User: The target is a PqqD family protein from an Oscillospiraceae bacterium.

Target sequence: MHIKDGFTVKNLQGQMTVVAEKGIDNTIVLTETALFLWKMLENGNPTKSEMLNALLDNFEISTVLALGDIDVFLRTMRENGIIEE

Starting nanobody: QVQLVESGGGLVQAGGSLRLSCAASGYTLNVFERGWFRQAPGKEREGVAAMNLYDGSALYADSVKGRFTISRDKGKNTVYLQMDSLKPEDTATYYCAAIELLPDGGIRVHWGQGTQVTVSS

Predicted complex (target, then binder):
């Protein structure tokens, strides 16, 4: 999976926000874990297991909470046409 | 195999409280974390609360901090979720989960069948 061309993240009023060349219908503000996952997608093609391990290594987070954050992030990205499998 | 049974769900008015229980049975030796997920219709399953079984420490989703408390009874191999100050947004099916560490360093997630919590306004 990868981020499609025409999407980037900008700091808008203190919020890390996904910005598109062609506007997105929804405002998408990334949490700290979501931004971390975004950067992983920018730099490679991580598996869900790699995303989990990276969150556990870099955040004060549990396995249950990390799995939930990954699933919510991936669904949000897919629903808004930001990632391609 | 790990088996998980949830109970304690129901209908409650906003501002009310519920306590969910999750009894575990079977081979739990390599389970290192117990927790709760929830899923509302049309939404992705999200994590709610988790407890590290080594030290008893707990972590919570931001949406429930200060309102929900995870606890355990080691003797009964049972984990609880105390839910206070409930909001209609808490309406979901709640699943308990057990996280098993596999020999290769991977994990296996064991799920209960779920218990419905409905919070009316």

Expert: The structures and binding effects here are computed, so treat them as plausible estimates rather than measurements.

User: What does A50Y do in the binder's CDR2?

Expert: It scores far below the starting design. A50 rests against target V64, and with tyrosine there is no reliable bound model. The ring is probably too large for the space a methyl group fills.

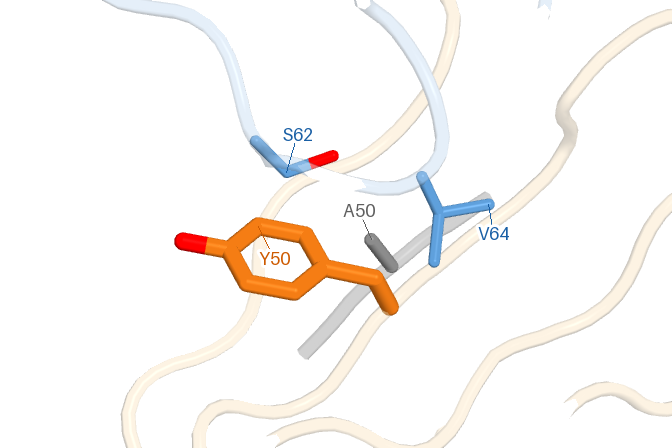
Binder swap A50Y near target S62 and V64, with the old side chain gray, the new one orange and target residues blue. Here and below, any dashes link polar atoms that lie close in one sampled model; the discussion ignores those that don't recur across predictions.

User: What about F32K/G56D, in CDR1 and CDR2?

Expert: This mutant is predicted to improve binding and becomes the current lead. F32 only grazes target T63, whereas lysine forms a hydrogen bond with it. Binder position 56 has no consistent contact before or after. The new polar contact is the likelier cause, though the pair does not separate the swaps.

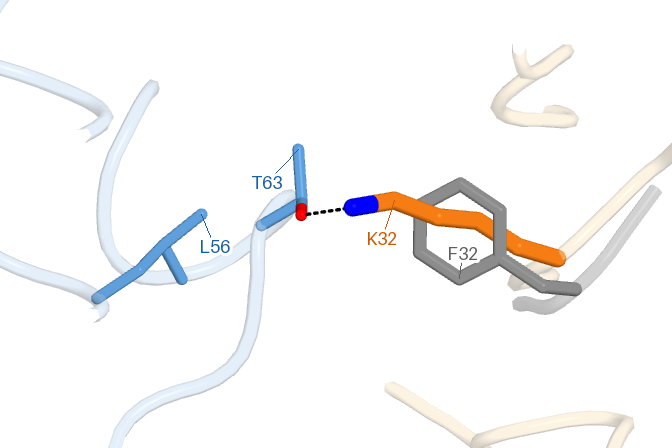
F32K with target L56 and T63.

User: On that lead, how does I107V in CDR3 fare?

Expert: It scores about level with the current lead and is not kept. Valine lies against target L52 as isoleucine does, so the extra carbon seems dispensable. A salt bridge between binder R45 and target D71 disappears without an evident net cost.

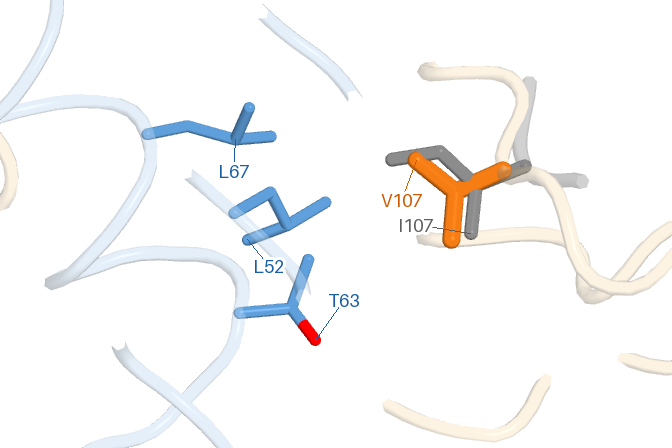
I107V with target L52, T63 and L67.

User: And G35L/L59E?

Expert: The predicted effect is strongly negative. In the lead, G35 in CDR1 brushes target V64, and L59 in CDR2 lies against the target's loop residues I61 and S62. The mutant cannot be placed with confidence. Leucine may crowd V64, or glutamate may suit that loop poorly.

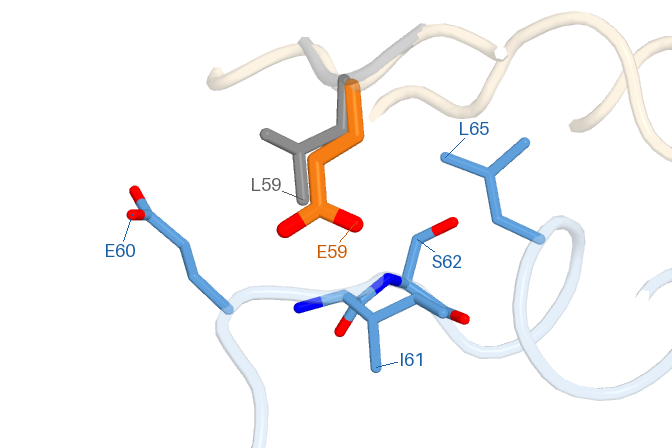
L59E laid onto the lead's pose, with target E60, I61, S62 and L65.

User: What happens with the smaller side chains of L59A/I99V?

Expert: This mutant scores below the current lead. A59 loses the packing against target I61 and only skims S62 and L65. In CDR3, I99 contacts target T63 and V64, while valine reaches only T63. Both swaps thin the packing, so either could be responsible.

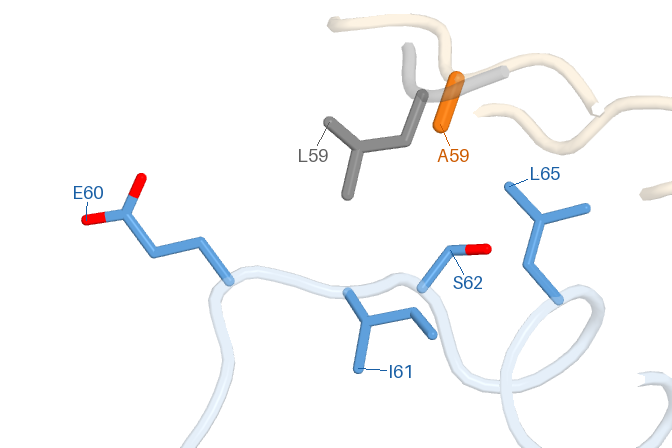
L59A with target E60, I61, S62 and L65.

User: How does K32N/I107Y compare?

Expert: It is predicted to impair binding. The shorter asparagine loses K32's hydrogen bond to target T63, and binder R45 loses its salt bridge to target D71. Tyrosine keeps the contact with target L52 and adds S49 and L67, but touching more surface is apparently not enough to make the pair favorable.

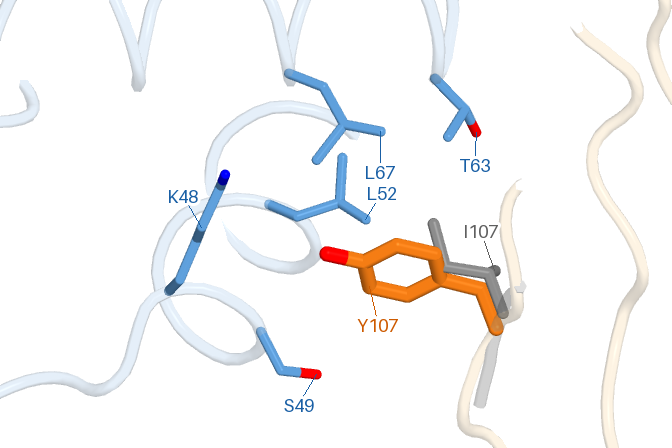
I107Y with target S49, L52 and L67 among its neighbors.

User: What does E33T do in CDR1?

Expert: It scores far below the current lead. E33 lies along target S62, T63 and V64 and hydrogen bonds to the backbone of T63 and V64. With threonine, no dependable complex emerges. Those target residues begin a helix, where exposed backbone NH groups welcome a carboxylate, and threonine presumably lacks the reach and charge to cap them.

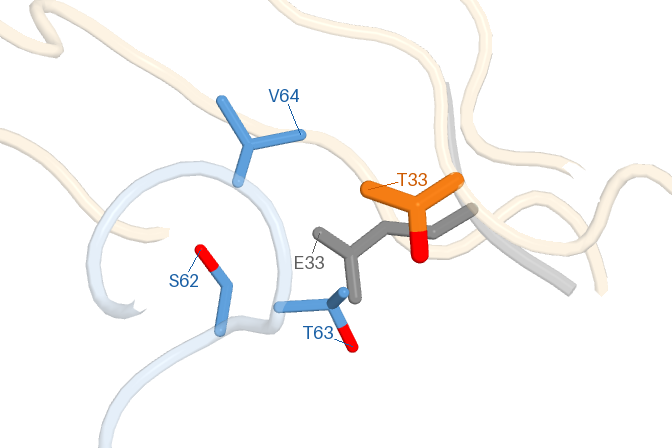
E33T with target S62, T63 and V64.

User: What about I99T/V109W, both in CDR3?

Expert: The pair is predicted to impair binding severely. In the lead, I99 sits against target T63 and V64, and V109 lightly touches target L67. The mutant's placement is uncertain. Threonine may give up nonpolar packing, tryptophan may not fit, or both.

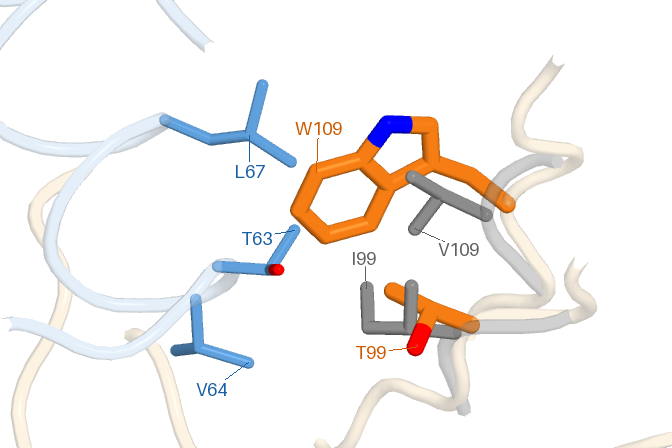
I99T/V109W laid onto the lead's pose, with target T63, V64 and L67.

User: And K32M/G35Y?

Expert: The predicted effect is large and negative, with no convincing bound arrangement. Methionine cannot reproduce lysine's hydrogen bond to target T63, and tyrosine adds a ring where glycine already brushes target V64. Crowding is a plausible cause, but the two effects cannot be separated.

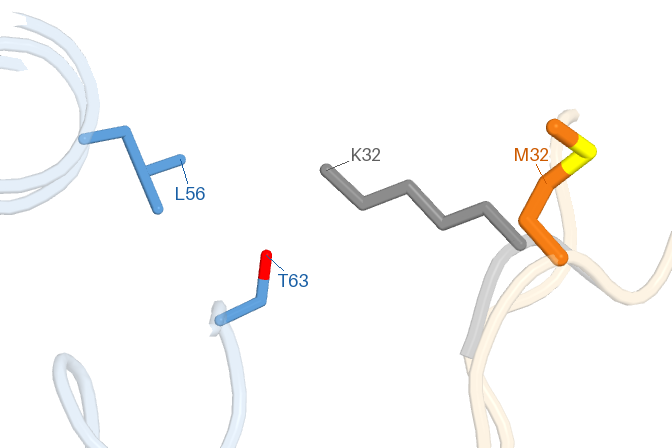
K32M overlaid on the lead's pose, with target L56 and T63.

User: How does L59D/I107V fare?

Expert: It scores above the current lead and replaces it, with both swaps carried forward. Where leucine leaned on target I61 and S62, aspartate hydrogen bonds to the backbone and side chain of S62 and nestles against S62 and L65. Binder V107 now only grazes target L52.

Since I107V alone is neutral on the same background, L59D probably supplies the gain. Its short carboxylate seems well matched to the polar groups just ahead of the target helix.

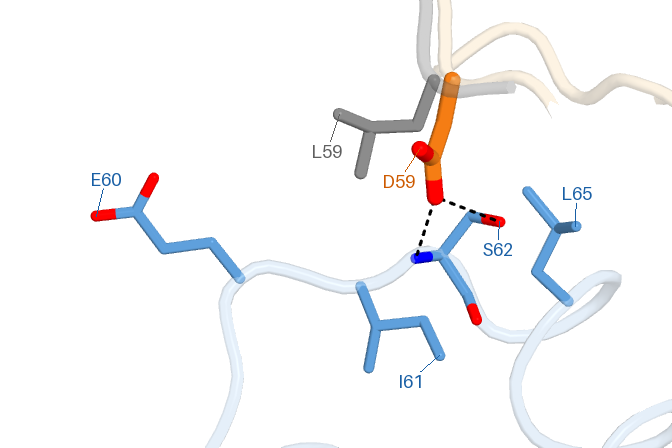
L59D with target E60, I61, S62 and L65.

User: From there, what does E33T/G35S do?

Expert: It is predicted to impair binding sharply, and no trustworthy pose remains. In this lead, E33 bonds to the side chain of target T63 as well as the backbone of T63 and V64. E33T alone is already very costly on the previous lead, so this says little about serine near V64.

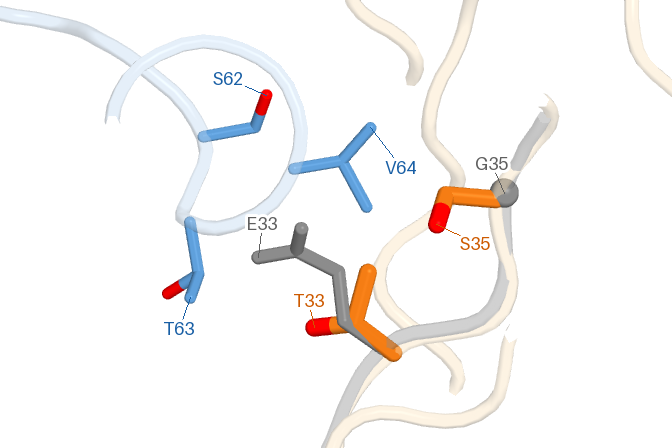
E33T/G35S laid onto the lead's pose, with target S62, T63 and V64.

User: What is the effect of A50I?

Expert: The mutant scores far below the current lead. Alanine's contact with target V64 gives way to an unsettled complex. Isoleucine is nonpolar too, so together with A50Y this suggests a limit on size.

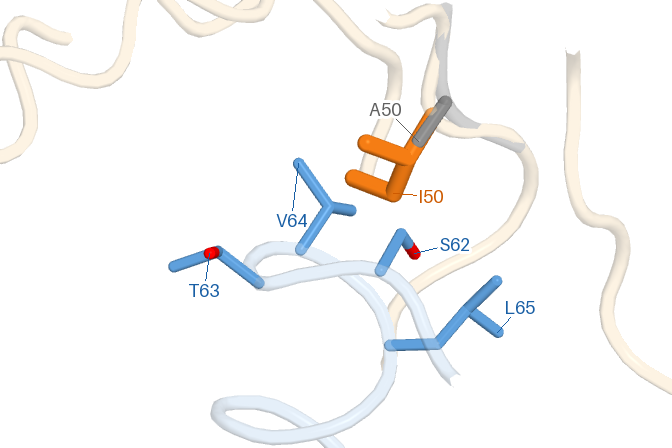
A50I overlaid on the lead's pose, with target S62, T63, V64 and L65.

User: And E33V?

Expert: Its predicted effect is strongly negative, and the binder has no reliable placement. Valine's side chain cannot accept the hydrogen bonds that glutamate takes from target T63 and V64, and a nonpolar group seems no substitute at this helix end.

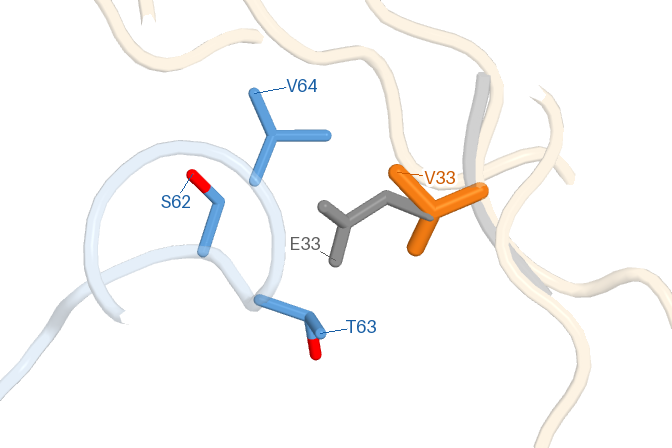
E33V laid onto the lead's pose, with target S62, T63 and V64.

User: What happens with E33R/D59A?

Expert: This pair scores far below the current lead and yields no credible pose. It removes both carboxylates that bond to the target stretch from S62 to V64. Arginine also brings positive charge to the partially positive end of the helix, which is probably unfavorable.

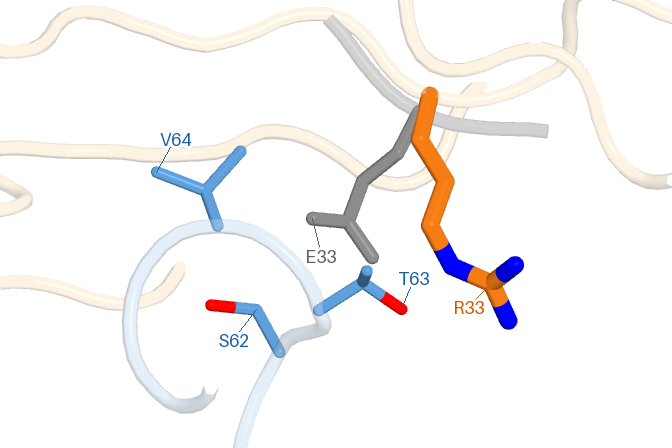
E33R overlaid on the lead's pose, with target S62, T63 and V64.

User: How about E33Y/D59Y at the same positions?

Expert: It is predicted to impair binding greatly. The lead's hydrogen bonds to target S62, T63 and V64 have no clear replacement, as the mutant's pose is uncertain. Tyrosine can form hydrogen bonds, but its bulky, neutral side chain is unlikely to mimic either acid.

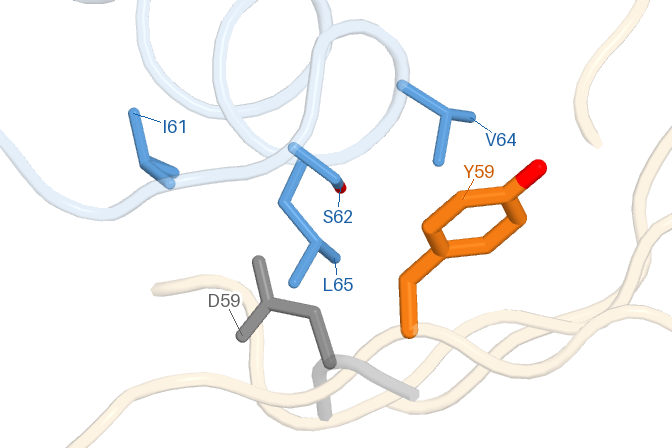
D59Y with target I61, S62, V64 and L65.

User: What does A50P/I99Y do?

Expert: The predicted effect is heavily negative. Binder A50 and I99 both touch target V64 in the lead, and the mutant has no well-defined bound position. Proline may distort the binder's strand, while tyrosine may overfill the space beside V64.

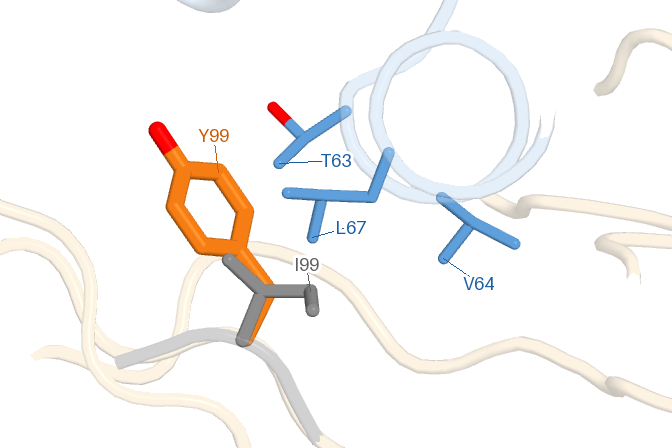
I99Y laid onto the lead's pose, with target T63, V64 and L67.

User: And G105R, in CDR3?

Expert: This swap is predicted to improve binding and joins the current lead. Glycine has no lasting contact, whereas arginine lies against target N53 and forms a salt bridge with target D57. Binder V107 also regains its packing against target L52. The long, positive side chain appears to reach an acid on this neighboring helix and may steady CDR3 there.

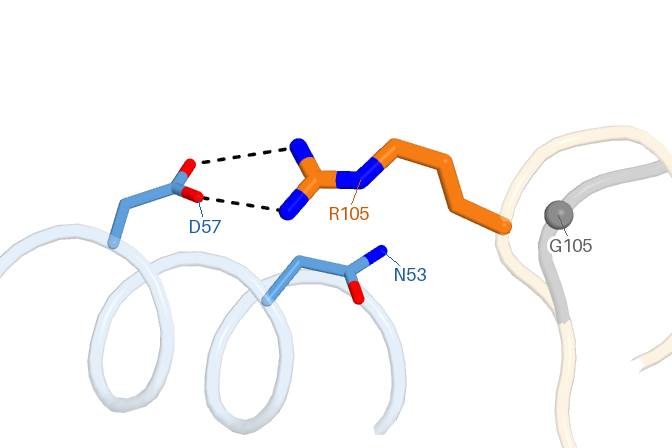
G105R with target N53 and D57.

User: On that lead, how does K32Y/E33L fare?

Expert: It scores far below the current lead, without a dependable bound model. The swaps remove the lysine that bonds to target T63 and the glutamate that bonds to T63 and V64. Losing E33 could suffice, judging by its single swaps, so the part played by K32Y is unclear.

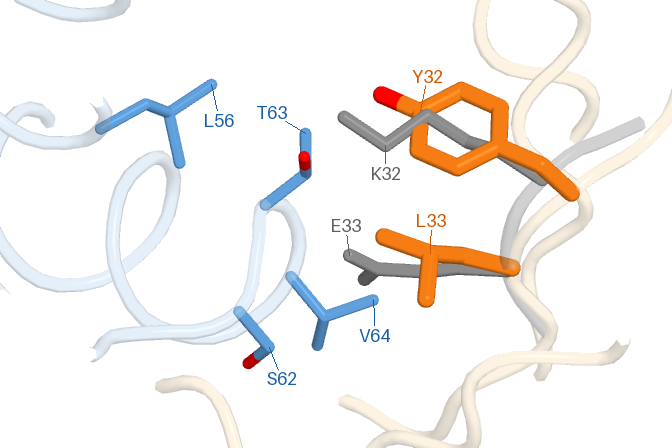
K32Y/E33L overlaid on the lead's pose, with target L56, S62, T63 and V64.

User: What about G35Q/I99L?

Expert: The predicted effect is strongly negative. Binder G35 and I99 both border target V64, and the mutant cannot be positioned reliably. Glutamine adds bulk, while leucine keeps isoleucine's size but branches differently. Either could spoil a close fit.

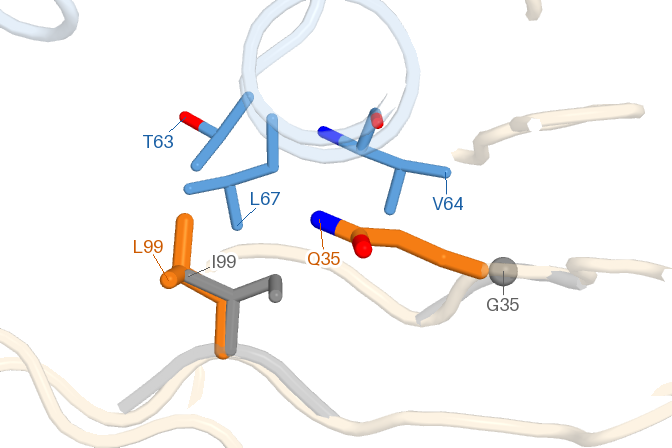
G35Q/I99L laid onto the lead's pose, with target T63, V64 and L67.

User: Which design comes out best overall?

Expert: The one carrying F32K/G56D/L59D/G105R/I107V. It scores far above the start, and its predicted interface is moderately confident.

Its sequence: QVQLVESGGGLVQAGGSLRLSCAASGYTLNVKERGWFRQAPGKEREGVAAMNLYDDSADYADSVKGRFTISRDKGKNTVYLQMDSLKPEDTATYYCAAIELLPDRGVRVHWGQGTQVTVSS

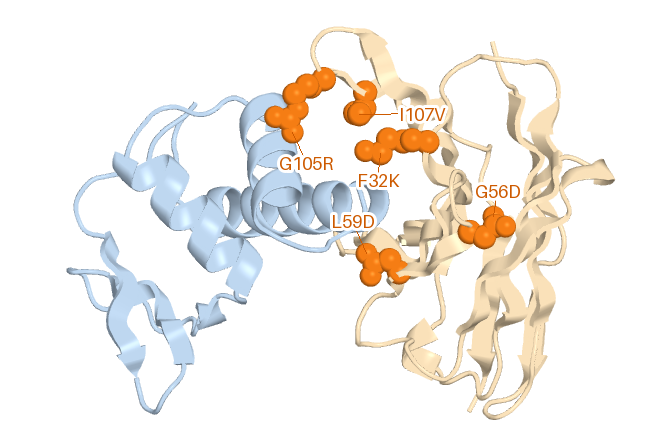
The whole final complex, with the target pale blue, the binder pale orange and side chains that differ from the start as orange spheres.

User: What does this target want from a binder?

Expert: The predictions favor polar partners for the helix start around target S62, T63 and V64. That means glutamate at binder position 33 for the exposed backbone, aspartate at 59 for S62, and probably lysine at 32 for T63. Every mutant that replaces E33 scores far lower.

Around target V64, they favor a snug nonpolar fit from binder A50 and I99, with glycine retained at 35. Avoid bulk at 50. Changes at 35 and 99 also look risky, although they appear only in paired swaps.

On the neighboring helix, they favor arginine at binder position 105 for target D57, and valine or isoleucine at 107 for target L52. The binder's framework contributes too, with F37 against target V64 and L67, and E44 forming a salt bridge with target R75 despite lying near the like-charged D71. Neither framework position is varied, so their preferences remain open.